# Fitting a nanobody to a MIP18 family-like protein

The target is a MIP18 family-like domain-containing protein from Dyadobacter, possibly just one domain of it. The site spans one side of a helix, neighbouring strands and nearby loops, mixing acidic side chains with hydrophobic ones.

Target sequence: MQTTPETEAEILQERAFRILKTVIDPELYVNIIDLGLVYEVVFAPGLVQVKMTLSTPHCPLGEAIVGRVDEVMSGEFPDRETVVTLVWEPAWTPEMITEAGKRAL

The binder is a 115-residue nanobody that starts as: EVQLVESGGGLVQTGDSLRLSCAASGSTSNIKRTAWFRQAPGKQRELVARVKKDDAPKYADFAKVRFTISRDTAKQTVYLQMSSLRPEDTAVYYCAVVSPPLGYWGQGTQVTVSS

Predicted complex (target, then binder):
Amino acid sequence: MQTTPETEAEILQERAFRILKTVIDPELYVNIIDLGLVYEVVFAPGLVQVKMTLSTPHCPLGEAIVGRVDEVMSGEFPDRETVVTLVWEPAWTPEMITEAGKRAL
Amino acid sequence: EVQLVESGGGLVQTGDSLRLSCAASGSTSNIKRTAWFRQAPGKQRELVARVKKDDAPKYADFAKVRFTISRDTAKQTVYLQMSSLRPEDTAVYYCAVVSPPLGYWGQGTQVTVSS
């Protein structure tokens, strides 16, 4: 057996994070994964959910960022419905920025 | 913001029919996709059916014959007509919409199909 359900789930997660790293915050020029804005990606039959946040609820560029997430995930996983939701708990803090994100800033 | 309320669930017997409703309110003018999902205890949520603005509906394999998704744009409501219900259809049924760029979920309605 070359592939297990856990290995397939890991492959899906790796694909999701790879494509989500192409989504760049247009103000900071850092990808949203390294900014710590993506909290969870969940794969289920016919579904991929992206739970993400923004640095503030009033981010004027938030609609564009979330729209790009919907676009790239729908394109990468066309066999699934993509549902992107904004969540505010836990509240985002700068401590969520990865080391790579800090270097890119 | 879009708010979704599912209704129409209940306890029924094998072979019965049910029609679920998903009523959308709030900023509904730009809803582009609506879908039904279900989640049985201990299982992952799974797609049942979805409808896009100009496309034919898509169904999961288990739903293709027995379930029909439809919408009434005047009422901002999407329906799931379920027929020939079986115990394995027991689940909480959720609707979700995408009003670009955001997705919204309802709270779900329980469907229980007894033997």

All structures and effects on binding described here are computed, with none measured in an experiment. Residues are numbered sequentially along each chain, not by an antibody scheme. Mutations are always in the binder, and each candidate is built on and compared with the template, the best design so far.

## CDR3 and CDR2 at the target's strands and loops

Q: What happens to binding of the target when the binder carries L102R and G103D?

A: Binding probably deteriorates sharply. In the template's CDR3, Leu102 rests against target Val66 and Leu86, while Gly103 makes a backbone hydrogen bond with target Val84. The candidate has no reliable bound arrangement. Charges may suit this hydrophobic patch poorly, but neither mutation can be blamed separately.

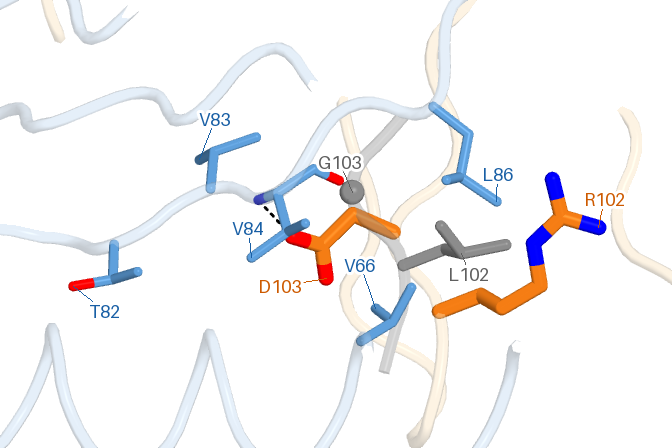
L102R and G103D near target Val66, Val84 and Leu86, with old side chains gray, new ones orange and target residues blue. Here and below, any dashes link polar atoms that lie close in one sampled model; a bond that most other predictions lack is treated as absent in the text.

Q: Is the K58L candidate's binding stronger or weaker?

A: Stronger, by prediction, and K58L enters the template. Lys58 in CDR2 only grazes target Asp79, and leucine makes no lasting contact. Binder Arg50, however, gains hydrogen bonds to the backbone of target Pro78 and Arg80. The benefit may therefore be indirect, though its cause is uncertain.

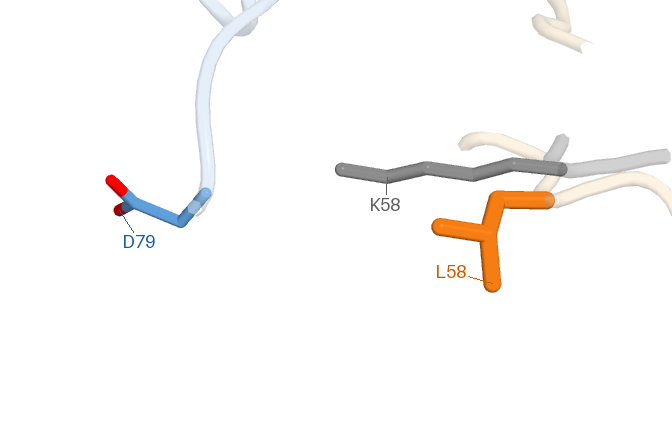
K58L beside target Asp79.

Q: Does R33E improve this binder's affinity for the target?

A: No, predicted affinity drops steeply. Arg33 in CDR1 forms salt bridges with target Asp70 and Glu81 and a hydrogen bond to the backbone of target Thr82. With glutamate, the binder cannot be placed with confidence, plausibly because a negative charge now faces acidic residues.

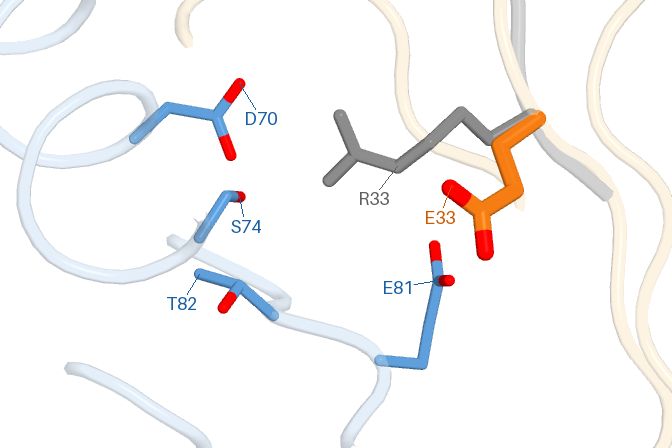
R33E laid onto the template's pose, with target Asp70, Ser74, Glu81 and Thr82.

Q: Imagine a candidate that differs from the template only by L102I. How would its affinity compare?

A: Its expected affinity is lower. Leu102 lies against target Val66, Thr85 and Leu86, whereas isoleucine keeps only Leu86. Binder Arg50 also loses its hydrogen bonds to the target backbone and its packing against target Glu81. Since the side chains are similarly hydrophobic but branch differently, shape seems to matter here.

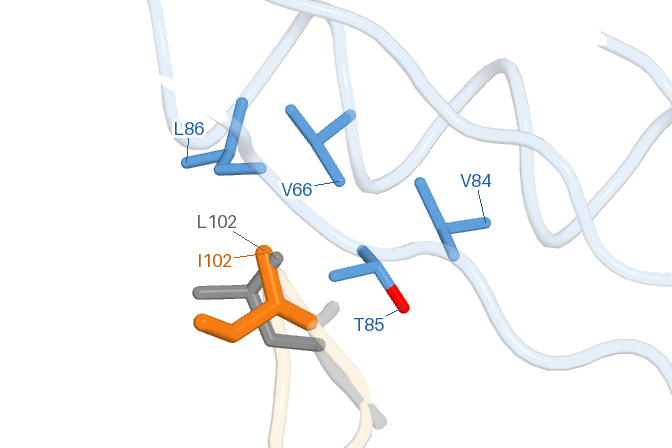
L102I with target Val66, Val84, Thr85 and Leu86.

Q: What happens to binding when the binder carries L102H?

A: It probably deteriorates a great deal. Leucine's fit against target Val66, Thr85 and Leu86 gives way to a complex too uncertain to interpret. A flat, polar ring is likely a poor substitute for an aliphatic side chain on this surface.

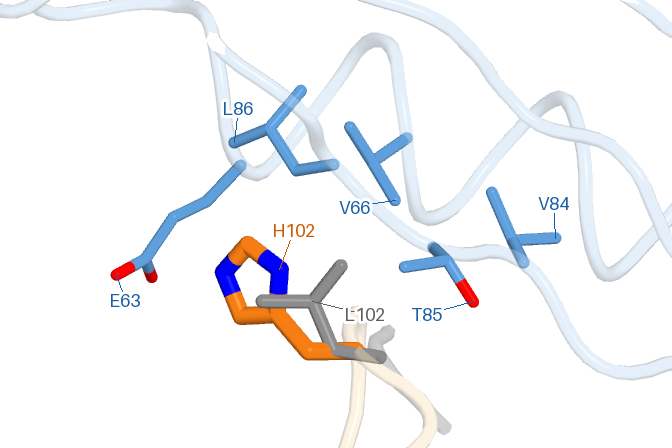
L102H near target Glu63, Val66, Thr85 and Leu86.

Q: Which word fits the Y104R candidate's binding: stronger or weaker?

A: Weaker, as modelled. Neither side chain at this CDR3 position holds a contact with the target. Binder Lys32 gains a salt bridge to target Asp70 and binder Arg33 settles against target Glu81, while binder Arg50 loses its packing there and its bonds to the target backbone. These mixed shifts offer no clear explanation.

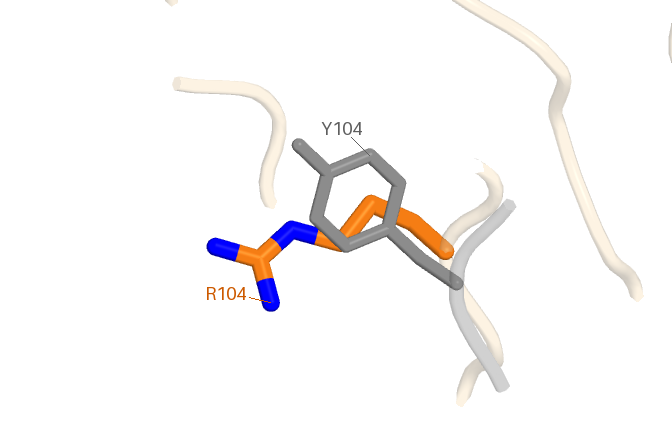
Y104R, with no target residue close enough to draw.

Q: Can you tell whether V98S improves affinity?

A: It does not, as computed affinity drops. Val98 in CDR3 skims target Asp70, Glu81 and Thr82, and serine skims only the acidic pair. Binder Arg33 gains packing against target Glu81, but binder Leu102 leaves target Val66 and binder Arg50 loses its bonds to the target backbone. Valine may help position the loop.

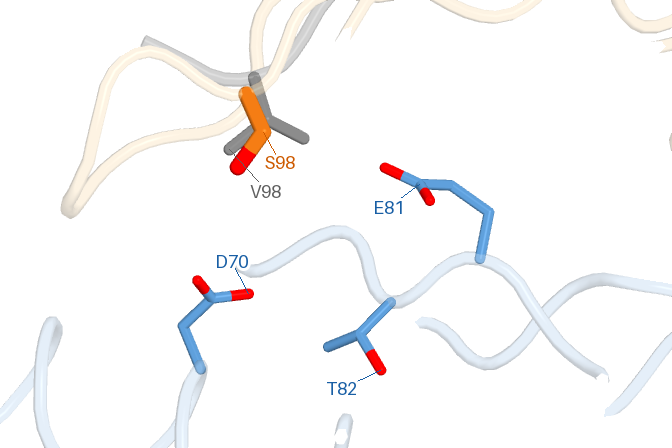
V98S with target Asp70, Glu81 and Thr82.

## CDR3 and CDR1 along the helix and strand

Q: Suppose the only mutation is P101G. How would affinity compare with the template's?

A: Predicted affinity is much higher, and P101G is carried forward. Pro101 in CDR3 presses against target Glu63, Val66 and Gly67 on the helix, while glycine merely brushes target Val66, Gly67, Asp70 and Val84. Binder Arg33 gains packing against target Glu81, and binder Arg50 loses that packing and its bonds to the target backbone. Those shifts also occur in poorer candidates, so they do not explain the gain. Perhaps replacing the rigid ring lets the loop settle with less strain.

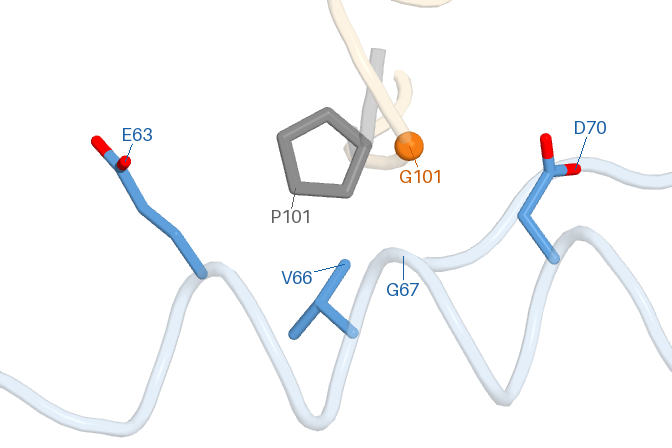
P101G beside target Glu63, Val66, Gly67 and Asp70.

Q: What does R33D do to binding?

A: Binding probably deteriorates severely, and no dependable complex emerges. Arg33 bridges target Asp70 and Glu81 and donates a hydrogen bond to the target backbone at Thr82. Short, negative aspartate can supply neither kind of interaction and is presumably repelled.

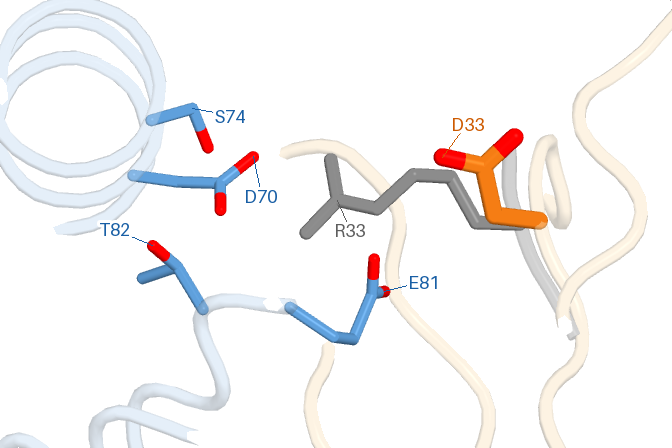
R33D laid onto the template's pose, near target Asp70, Glu81 and Thr82.

Q: With Gly101 now in the template, is binding stronger or weaker with L102H?

A: Far weaker, by prediction. Histidine keeps leucine's contacts with target Thr85 and Leu86 and adds a hydrogen bond to the Leu86 backbone, but loses target Val66. The polar bond apparently cannot make up for leucine's hydrophobic fit.

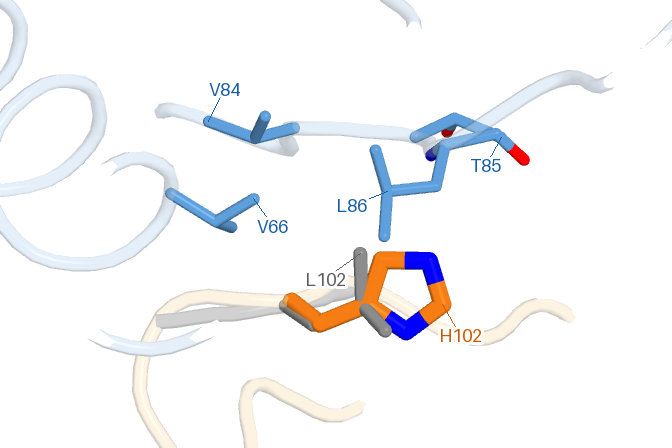
L102H with target Val66, Val84, Thr85 and Leu86.

Q: Do T34M and G103T together improve affinity?

A: Yes, modelled affinity improves, and both join the template. Position 34 in CDR1 has no stable target contact before or after. Thr103 keeps glycine's backbone bond with target Val84 and adds packing against target Val83. Elsewhere, binder Leu47 and Arg50 gain packing against target Glu81, and binder Leu58 against target Arg80, while binder Gln44 loses its bond to the backbone of target Phe43. Threonine's extra surface may help, but the mutations' contributions cannot be separated.

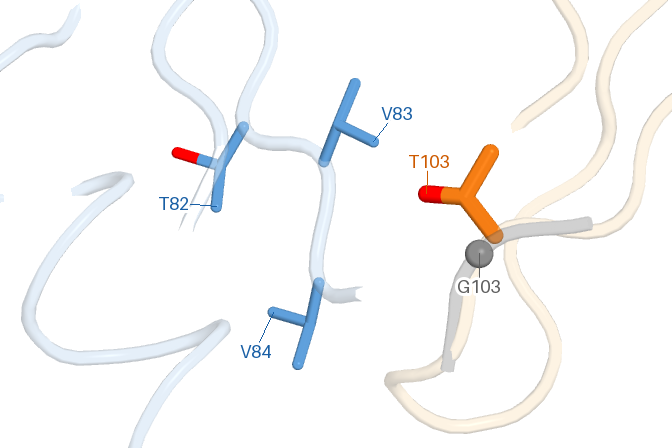
G103T with target Thr82, Val83 and Val84.

## Around the acidic patch and its neighbours

Q: Picture the template with R33A alone. How would its affinity compare?

A: Expected affinity is far lower. Alanine removes the charge and reach with which Arg33 engages target Asp70, Glu81 and Thr82, and the binder finds no convincing placement. This suggests that arginine contributes actively, and that avoiding a negative charge is not enough.

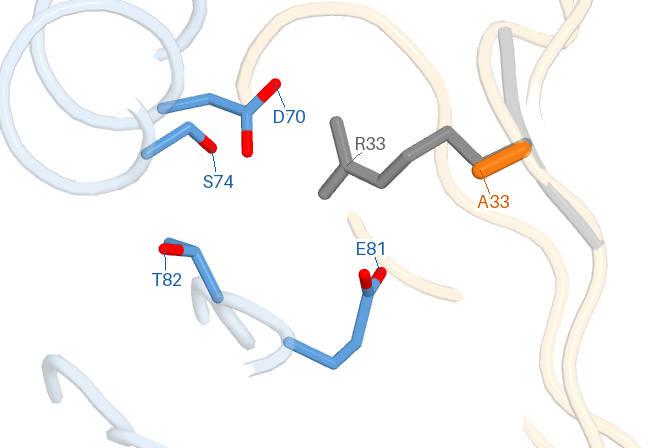
R33A laid onto the template's pose, near target Asp70, Glu81 and Thr82.

Q: What happens to binding when the binder carries K53N?

A: It probably deteriorates greatly, although neither residue at this CDR2 position steadily touches the target. Binder Pro100 gains contact with target Val66 and Asp70, and binder Gly101 a backbone bond with target Val84. Meanwhile binder Arg33, Gln44 and Leu102 lose packing against target Glu81, Pro45 and Val66, respectively. Lysine might attract the acidic target from a distance, but no direct contact explains the result.

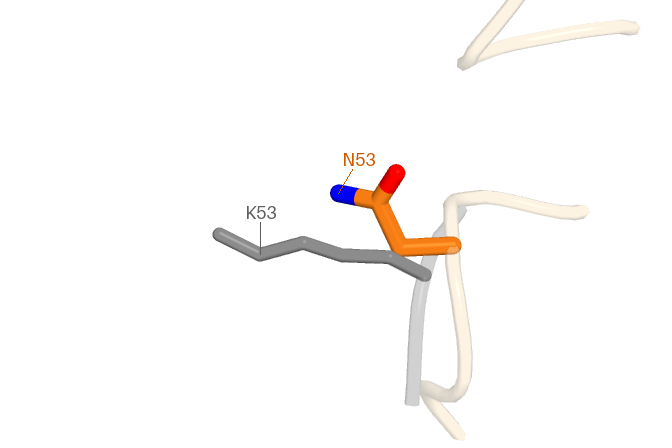
K53N, with no target residue near enough to show.

Q: Is the K32L candidate's binding stronger or weaker?

A: Much weaker, as computed. Lysine and leucine at this CDR1 position both just graze target Asp70. Yet binder Leu102 loses target Val66 and Leu86, and binder Arg50 its packing against target Glu81. Removing a positive charge near the acidic patch may shift how the whole binder sits.

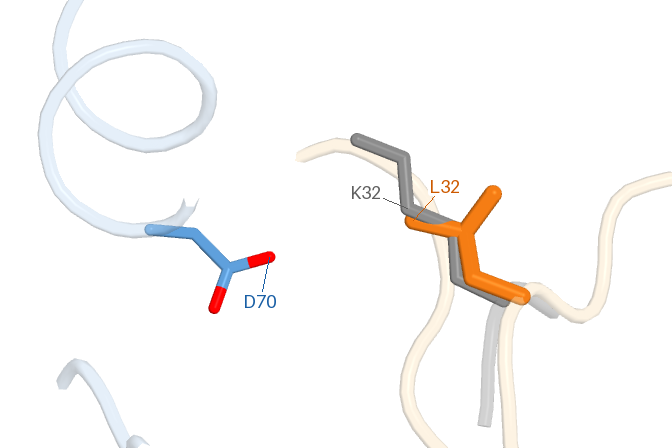
K32L beside target Asp70.

Q: Could you say whether R33K with L102F improves affinity?

A: It does not, as predicted affinity falls sharply. Of arginine's contacts, Lys33 retains only the salt bridge with target Glu81. Phe102 makes a backbone bond with target Val84 but lacks leucine's packing against target Val66 and Leu86. Binder Pro100 and Gly101 gain contacts, while binder Phe37, Gln44 and Thr103 lose some. Lysine's more limited hydrogen bonding, phenylalanine's bulk or both could be responsible.

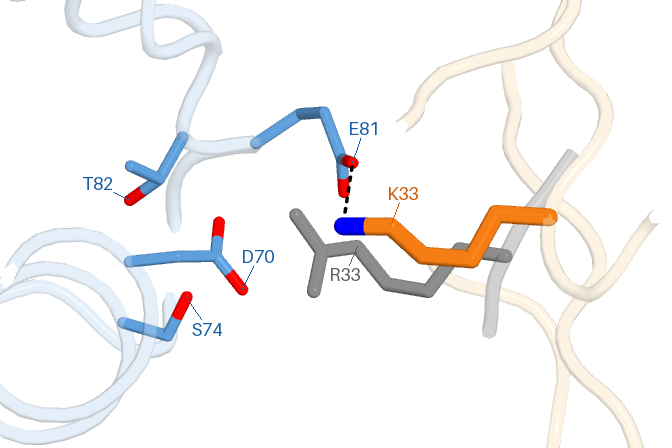
R33K with target Asp70, Ser74, Glu81 and Thr82.

Q: Imagine that R33H is the only difference from the template. How would affinity compare?

A: Modelled affinity is far lower, with no trustworthy bound structure. Histidine is shorter than arginine and mostly uncharged at neutral pH, so it probably cannot span target Asp70 and Glu81 while reaching the backbone of target Thr82.

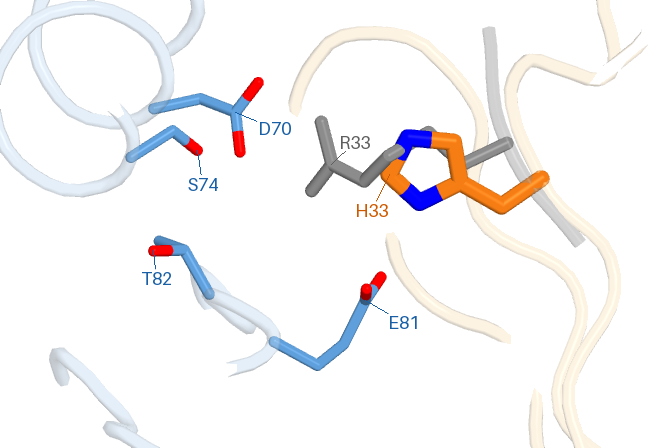
R33H near target Asp70, Ser74, Glu81 and Thr82.

Q: How does binding respond to R50G?

A: It probably deteriorates steeply. Arg50 in CDR2 lies along target Glu81 and forms a salt bridge with it. Glycine has no side chain for either role, which may be why the candidate has no well-defined position on the target.

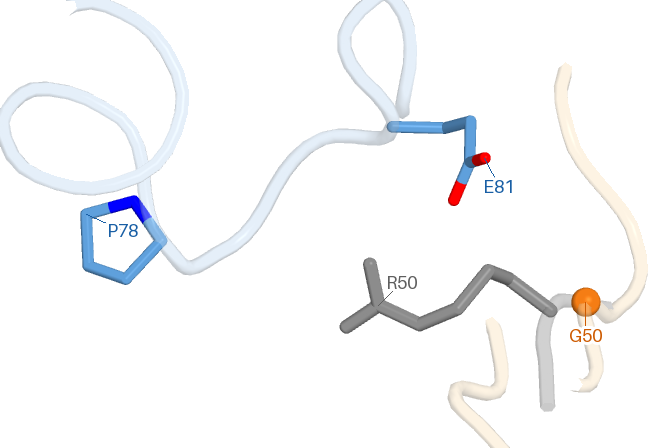
R50G with target Pro78 and Glu81.

Q: Pick the word for binding with R50Y: stronger or weaker?

A: Far weaker, by prediction, and the bound arrangement is again uncertain. Tyrosine offers bulk and a hydroxyl group but cannot replace arginine's salt bridge with target Glu81. Together with the glycine result, this suggests that the position needs positive charge.

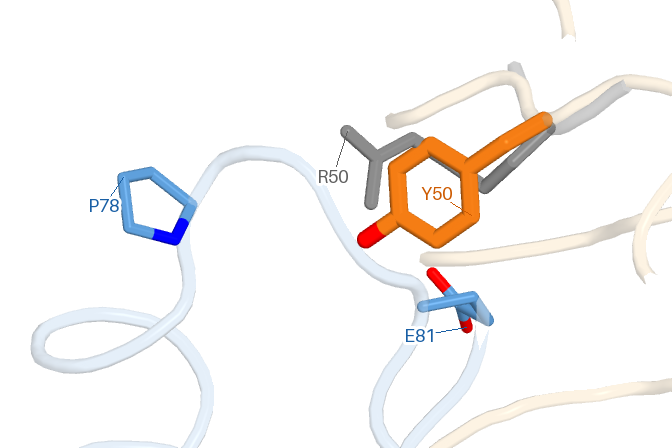
R50Y laid onto the template's pose, with target Pro78 and Glu81.

Q: Suppose a candidate adds both L58F and L102A. How would its affinity compare?

A: Expected affinity is much lower, so the template stands. Phe58 meets target Asp79, whereas Leu58 meets target Arg80. Ala102 only brushes target Val66, giving up leucine's fit against it and target Leu86. Binder Arg50 trades packing against target Glu81 for a bond to the backbone of target Arg80. Alanine may be too small, though neither mutation is tested alone.

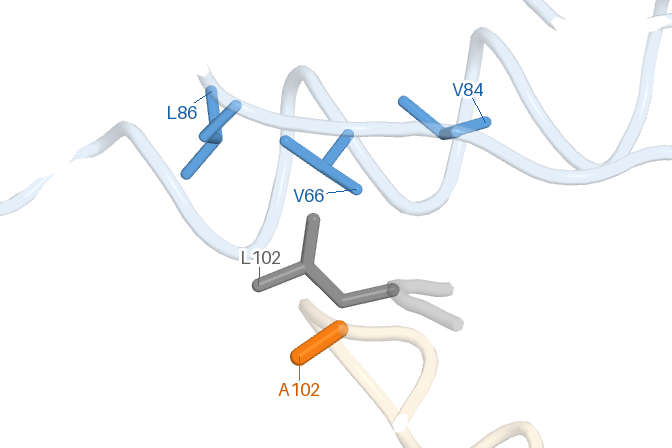
L102A with target Val66, Val84 and Leu86.

## The whole interface

The best design overall carries T34M, K58L, P101G and G103T, and is predicted to bind far better than the starting nanobody.

Final sequence: EVQLVESGGGLVQTGDSLRLSCAASGSTSNIKRMAWFRQAPGKQRELVARVKKDDAPLYADFAKVRFTISRDTAKQTVYLQMSSLRPEDTAVYYCAVVSPGLTYWGQGTQVTVSS

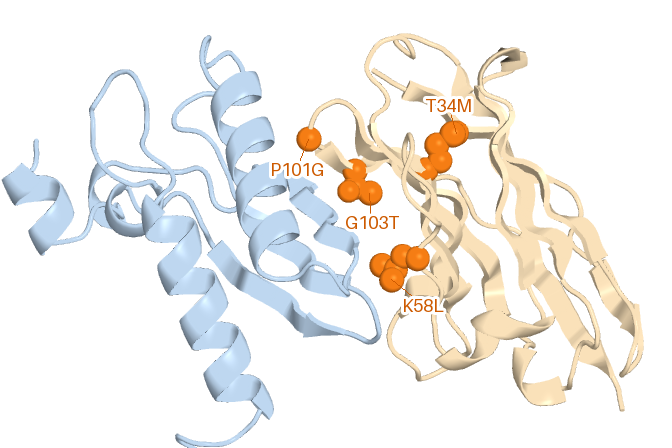
The final complex, with the target pale blue, the binder pale orange and side chains that differ from the start as orange spheres.

At the acidic patch, the predictions favor arginine at binder positions 33 and 50. Arg33 links target Asp70, Glu81 and the Thr82 backbone, and Arg50 also pairs with Glu81. In CDR3 they favor flexible glycine at 101 and leucine at 102, whose shape spans target Val66 and Leu86. Position 103 supplies a backbone bond to target Val84, with threonine there favored in combination with binder Met34. Leucine is preferred to lysine at 58.

The framework completes the modelled interface, although its preferences are untested. Binder Phe37 and Trp105 cover target Val83, while binder Gln44, Glu46 and Leu47 meet the loop around target Pro45.

The predictions argue against replacing either arginine, and against polar, ring-bearing, smaller or differently branched side chains at 102, though only isoleucine and histidine are tested there alone. They also favor keeping binder Lys32, Lys53, Val98 and Tyr104, since a residue with little direct contact is not necessarily free to change.